Designing a minibinder against the lactose phosphotransferase system repressor

A proline in a surface loop marked the site on the target, a bacterial lactose phosphotransferase system repressor. Nearby lay several strands and a helix bearing a phenylalanine. Every structure and every verdict on binding below was computed, not measured.

Target sequence: MLAEERLERITALVDERGTVSSSELMETLGASDSTVRRDLTRLAQEGRIVKVHGGARAVGAASRLSVVSMDQTVGEKLDVNLAQKTRIARFAASLIAPDDFVFIDAGSTTGCLAEAITETRATYVTNSIEIARTLVEKGCRVLLPAGEIKTVTGALVGEQTVETLRRFRFTVGFFGTNGATPDAGFTTPEAGEAFVKETALSHTLKPYVLCDSGKFSIVSPVAFAAFDAATALTDAVPEELAGYPNVVAVP

Starting binder: SDEAARIEAVLERLMDVDLDDLADGRADGDFEALRRRFGSKAGGRAISTAYVRVRVFFAADPDVDPEEAAERIRAEFRAVLDSVRERQ

The 88-residue binder laid its fourth helix across target Phe91, Tyr208, Thr231 and the loop proline, Pro245, with support from its fifth helix. All changes were to the binder, and residues numbered above 88 belong to the target. Each mutant was built from and compared with the template, the best design up to that point.

1. Predicted binding after p.Ser48Glu + p.Tyr51Arg was better than that of the starting design. Binder Ser48 had hydrogen-bonded to target Thr231, and Tyr51 had rested against Leu95. Both new side chains instead hydrogen-bonded to target Tyr208, whose hydroxyl can both donate and accept. These bonds may have outweighed the cost of placing Arg51 near the like-charged target Lys206. This mutant became the template.

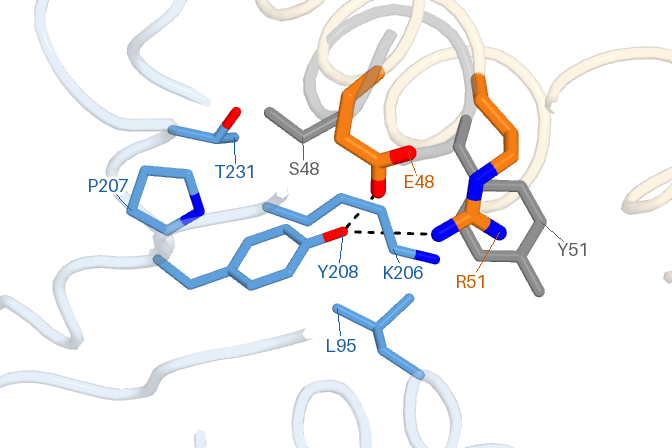
The changes p.Ser48Glu + p.Tyr51Arg near target Lys206, Tyr208 and Thr231, with old side chains gray, new ones orange and target residues blue. Only one of the repeated predictions is pictured each time, with dashes for its possible hydrogen bonds; the discussion ignores those that don't recur across predictions.

2. Following p.Glu48Met + p.Arg55Ala, the modelled complex showed severely impaired binding. The binder could not be placed reliably, so its new contacts were unknown. Neither replacement could reproduce the side-chain hydrogen bonds of Glu48 to target Tyr208 and Arg55 to Ser94, a plausible cause.

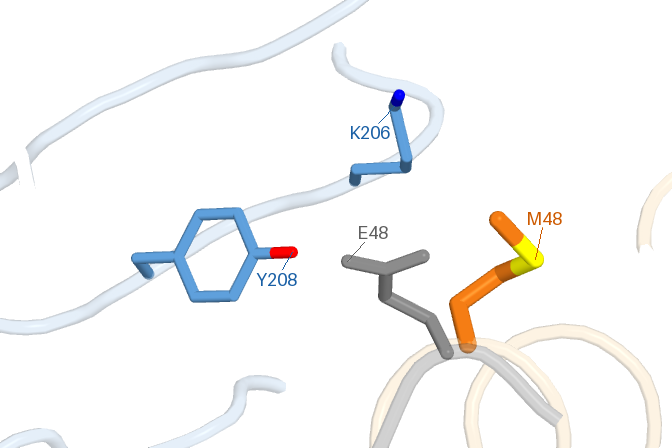
The change p.Glu48Met beside target Lys206 and Tyr208.

3. The predicted consequence of p.Glu48Pro + p.Arg55Met for complex formation was a large loss. The same polar links to target Tyr208 and Ser94 were given up, and no trustworthy arrangement emerged. Proline, lacking a backbone amide hydrogen, may also have disturbed the binder's fourth helix.

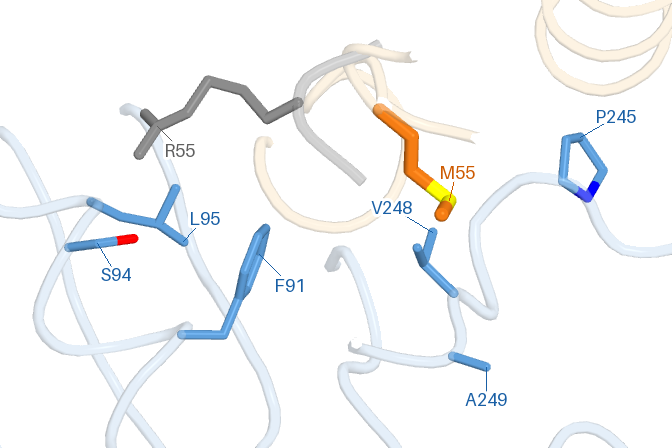
The change p.Arg55Met, overlaid on the template's pose, near target Phe91, Ser94 and Leu95.

4. Under p.Glu32Arg + p.Arg45Tyr + p.Val52Tyr + p.Val80Ile, computed affinity moved sharply downward, and the binder's position became uncertain. Binder Val52 had nestled among target Phe91, Tyr208 and Val248, where tyrosine may have been too large. However, Arg45 had bonded to the backbone of target Asp228, so blame could not be assigned to one change.

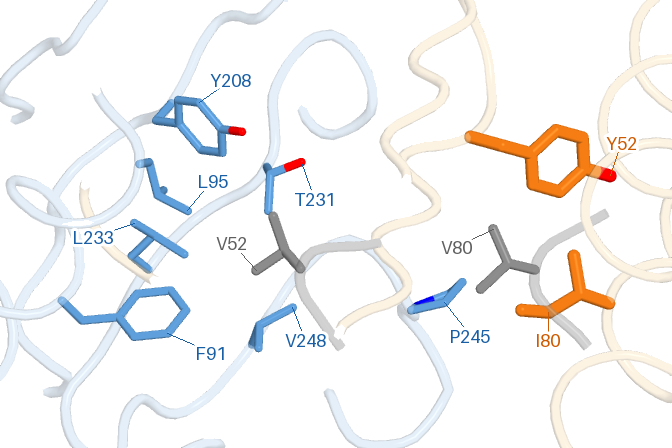
The changes p.Val52Tyr + p.Val80Ile, overlaid on the template's pose, with target Phe91, Tyr208 and Pro245.

5. With p.Glu48Ile applied, binding was predicted to be reduced. No dependable pose resulted, but this single change showed that position 48 mattered in its own right. Branched, nonpolar isoleucine presumably could not replace a carboxylate that accepted a hydrogen bond from target Tyr208 beside the positive Lys206.

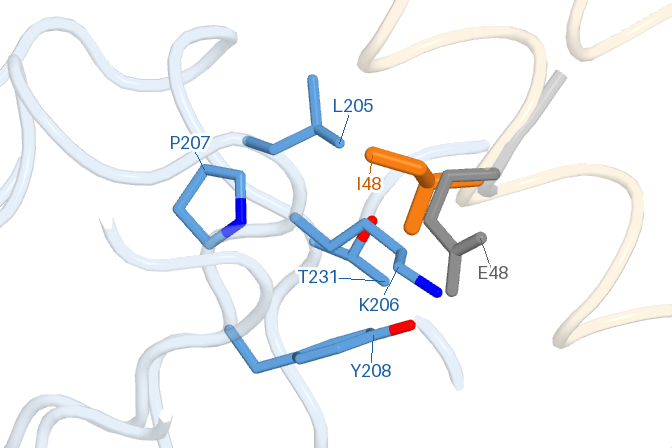
The change p.Glu48Ile among target Lys206, Tyr208 and Thr231.

6. When p.Ser40Asp + p.Thr49Asn + p.Asp61Asn + p.Arg72Gln was evaluated, the computed call was strongly favorable. Binder Asn49 kept threonine's hydrogen bond to target Thr231 and also reached Pro245 and Asn246. Elsewhere, binder Val52 met Thr231 and Arg87 engaged Tyr244 and the Gly243 backbone, while Arg55 lost Phe91 and the Ser94 side chain. The other changed positions had no lasting target contact, making asparagine's longer reach the likeliest explanation, though it was never tested alone. All four changes were carried forward.

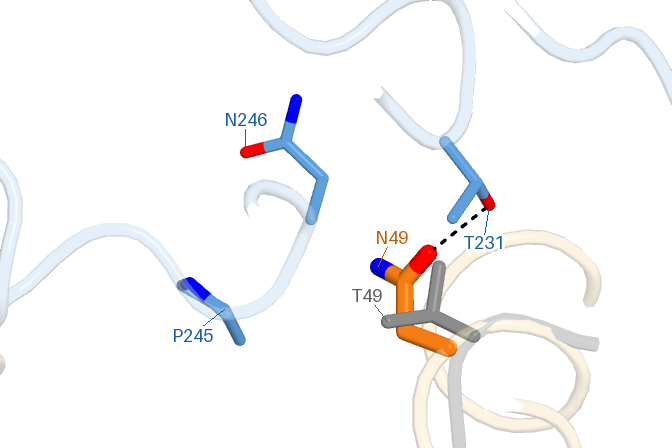
The change p.Thr49Asn with target Thr231, Pro245 and Asn246.

7. Modelled binding after p.Glu3Arg + p.Arg45His + p.Val56Ile + p.Arg87Val was worse than that of the template. Binder Ile56 retained valine's nonpolar partners, and His45 bonded to the backbone of target Ala229. Short Val87, however, lost arginine's hold on target Gly243 and Tyr244, and Val52 parted from Thr231, which together may explain the decline.

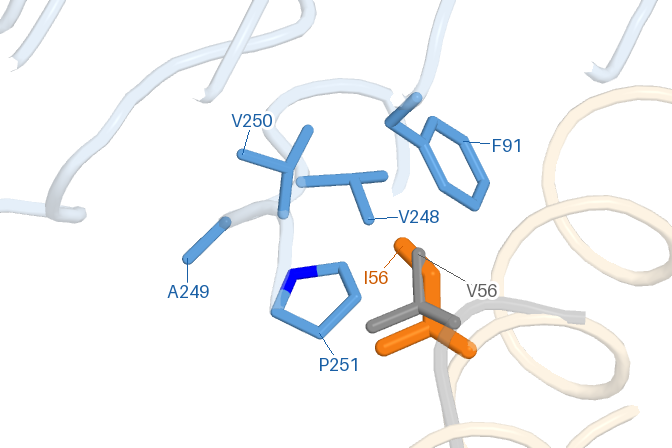
The change p.Val56Ile against target Phe91, Val248 and Pro251.

8. Following p.Glu3Leu + p.Lys41Glu, the complex showed impaired predicted binding. Binder Glu3 and Lys41 had only grazed target Pro245 and Ser202, and their replacements found no stable partner. Binder Arg87 also lost its bond to the Gly243 backbone, suggesting an indirect effect that the local contacts did not explain.

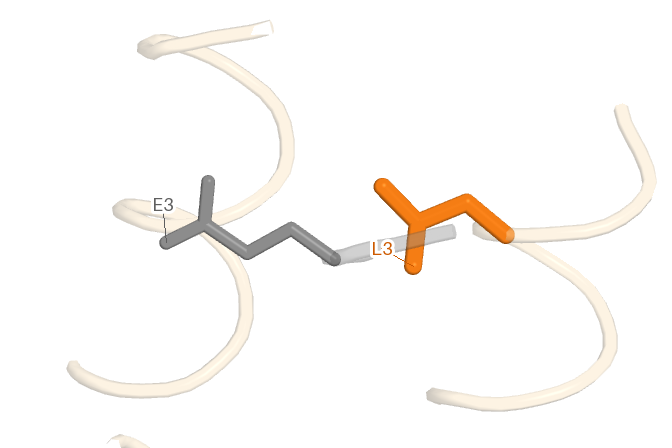
The change p.Glu3Leu, with the old binder overlaid on the new pose and no target residue near enough to draw.

9. For p.Arg53Gln + p.Val56Ile, the computed result was a large loss of binding, with no reliable placement. Binder Arg53 had hydrogen-bonded to the backbone of target Pro245 and Val247, a task suited to its long, donor-rich side chain. Since Ile56 had kept its contacts in mutant 7, the shorter, neutral Gln53 was the likelier cause.

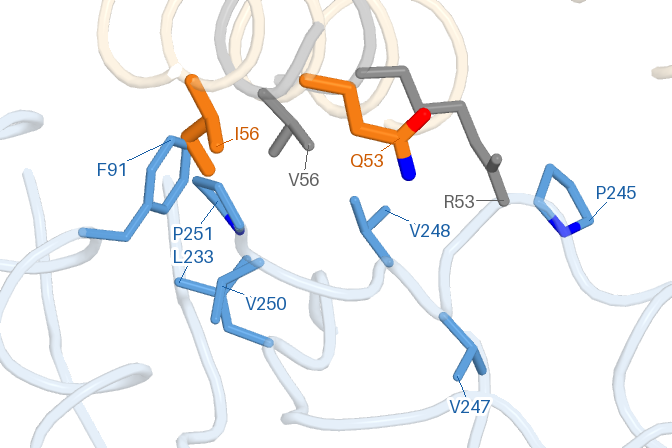
The changes p.Arg53Gln + p.Val56Ile, overlaid on the template's pose, near target Phe91, Pro245 and Val247.

10. Under p.Arg45Glu + p.Arg55Ser + p.Val56Tyr + p.Val84Asn, expected affinity fell steeply, and the interface could not be modelled with confidence. Tyrosine may have crowded the space Val56 occupied among target Phe91, Val248 and Pro251. The other changes altered the binder's partners for Ala229, Ser94 and Pro245, so the causes stayed entangled.

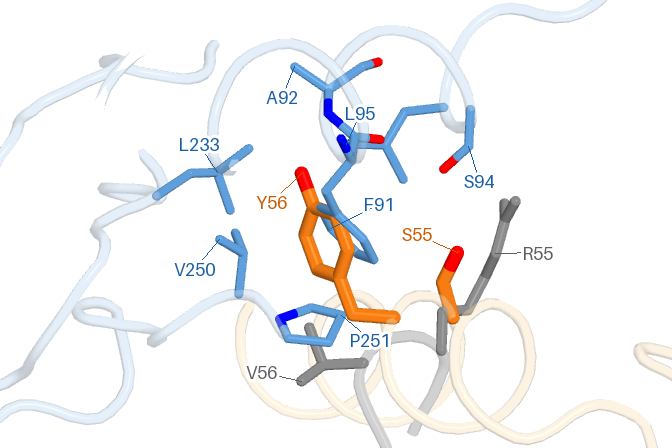
The changes p.Arg55Ser + p.Val56Tyr, overlaid on the template's pose, with target Phe91, Ser94 and Pro251.

11. With p.Glu3Val + p.Val80Tyr applied, modelled binding was reduced. Binder Tyr80 leaned on target Pro245 as valine had, position 3 lost its faint touch there, and Arg55 regained Phe91. These contacts offered no clear reason for the result.

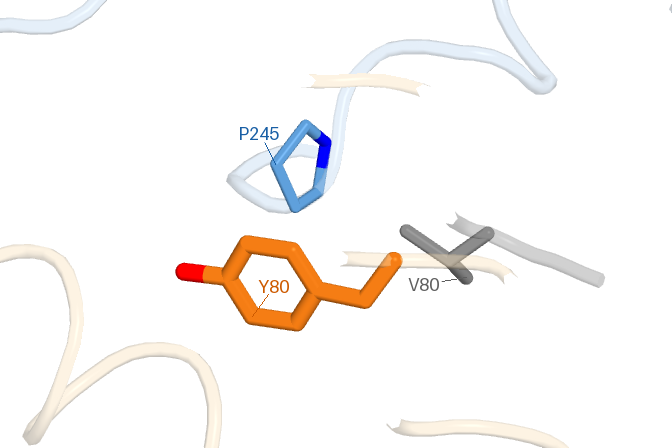
The change p.Val80Tyr beside target Pro245.

12. The predicted effect of p.Glu48Leu + p.Arg51Pro on binding was strongly unfavorable. Both side chains that had hydrogen-bonded to target Tyr208 were removed, and proline may have distorted the binding helix. The pose was too doubtful to show new contacts.

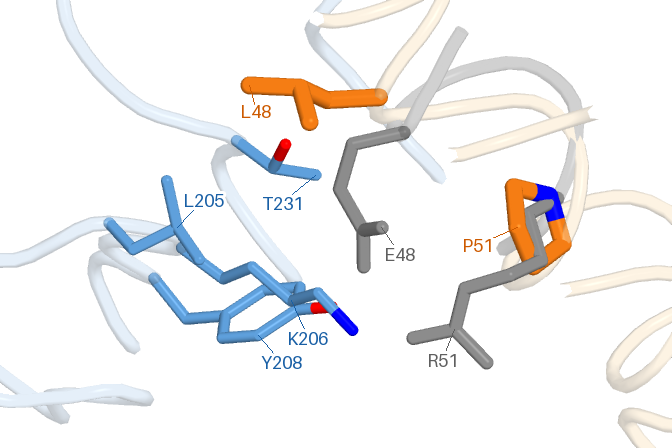
The changes p.Glu48Leu + p.Arg51Pro near target Lys206 and Tyr208.

13. Computed binding after p.Arg51Ile + p.Arg53Lys + p.Arg55Phe + p.Ser83Lys was far worse than that of the template, and no credible pose remained. Lysine kept the charge of binder Arg53 but perhaps could not bridge the target backbone as a broad guanidinium group could. Nonpolar side chains at 51 and 55 also forfeited bonds to target Tyr208 and Ser94.

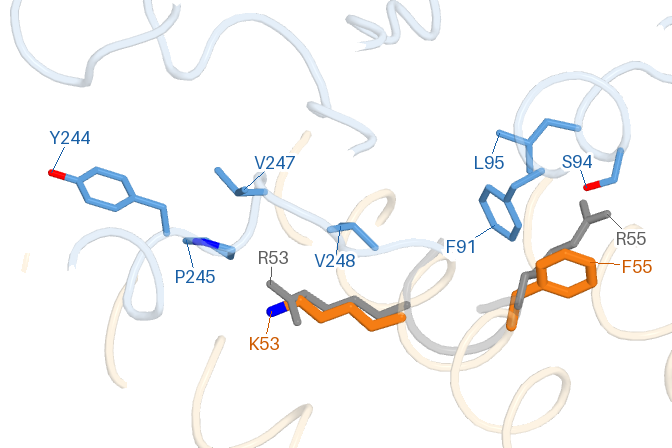
The changes p.Arg53Lys + p.Arg55Phe with target Phe91, Ser94, Pro245 and Val247.

14. Following p.Asp28Pro + p.Glu48Tyr + p.Val52Tyr + p.Arg87Glu, predicted binding was greatly impaired, and the binder's placement was unresolved. Two bulky rings may have crowded target Tyr208, which Glu48 and Val52 had both touched. Glutamate also could not donate the bond that binder Arg87 had made to the Gly243 backbone.

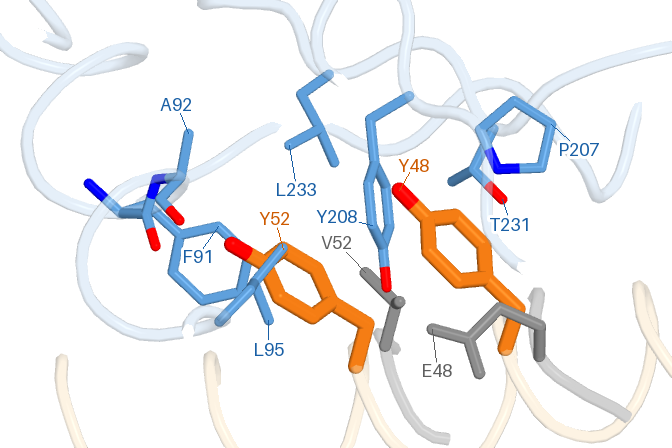
The changes p.Glu48Tyr + p.Val52Tyr, overlaid on the template's pose, among target Phe91, Tyr208 and Thr231.

15. The modelled consequence of p.Arg55Lys + p.Glu71Ala for complex formation was a gain. Binder Arg55 had bonded to the backbone of target Ser94, whereas Lys55 lay against Phe91, Ser94 and Leu95. Its flexible hydrocarbon stem may have suited this largely nonpolar patch. Position 71 stayed out of steady contact, although it could have contributed. Both changes entered the template.

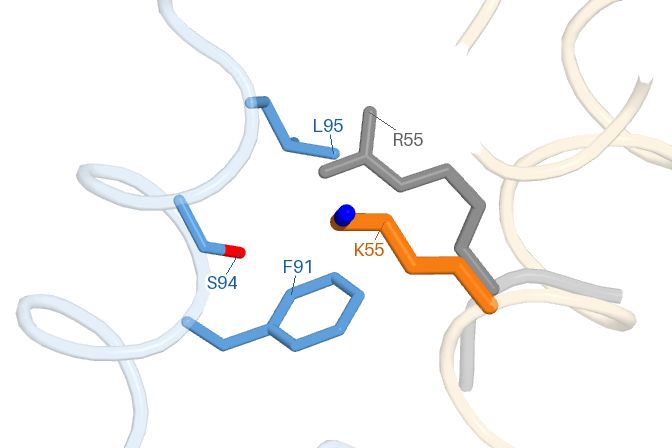
The change p.Arg55Lys, with the old binder overlaid on the new pose, beside target Phe91, Ser94 and Leu95.

16. Under p.Asp20Tyr, predicted affinity moved upward. Neither residue at this position in the binder's second helix consistently touched the target, yet binder Glu48 gained a salt bridge to target Lys206. The benefit was presumably indirect, by a route the contacts did not reveal. The change was kept.

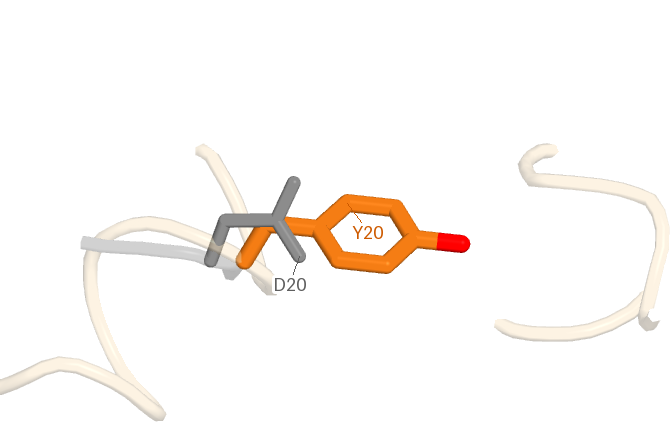
The change p.Asp20Tyr, with no target residue near enough to draw.

Mutant 16 was the best design overall, with a confidently modelled interface and predicted binding far better than at the start. It carried p.Asp20Tyr + p.Ser40Asp + p.Ser48Glu + p.Thr49Asn + p.Tyr51Arg + p.Arg55Lys + p.Asp61Asn + p.Glu71Ala + p.Arg72Gln.

Final binder: SDEAARIEAVLERLMDVDLYDLADGRADGDFEALRRRFGDKAGGRAIENARVRVKVFFAANPDVDPEEAAAQIRAEFRAVLDSVRERQ

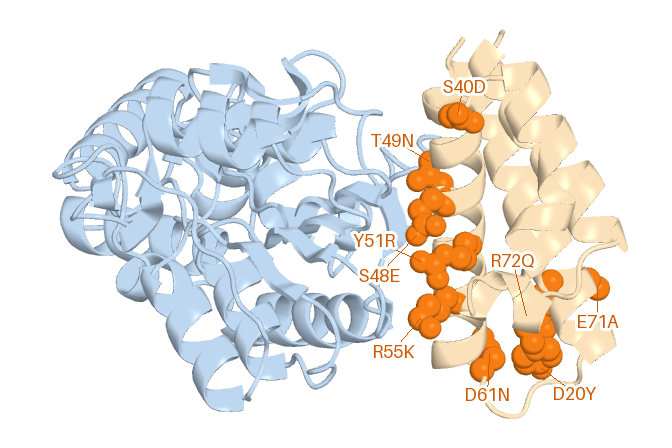
The whole final complex, with the target pale blue, the binder pale orange and side chains that differ from the start as orange spheres.

Against this target, the predictions favored a binder helix with a compact nonpolar center and polar flanks. Valines at 52 and 56 covered target Phe91 and Val248. Glutamate at 48 and arginine at 51 hydrogen-bonded to target Tyr208, with the glutamate also pairing with Lys206, and lysine at 55 lay along Phe91 and Leu95. Around the target's Pro245 loop, the preferred designs used asparagine at 49, valine at 80, and arginines at 53 and 87 to reach the backbone.

The predictions disfavored nonpolar replacement of binder Glu48, the only adverse change tested alone. They also went against combinations that put tyrosine at 52, 56 or 80, introduced proline into the binding helix, or replaced Arg53 or Arg87.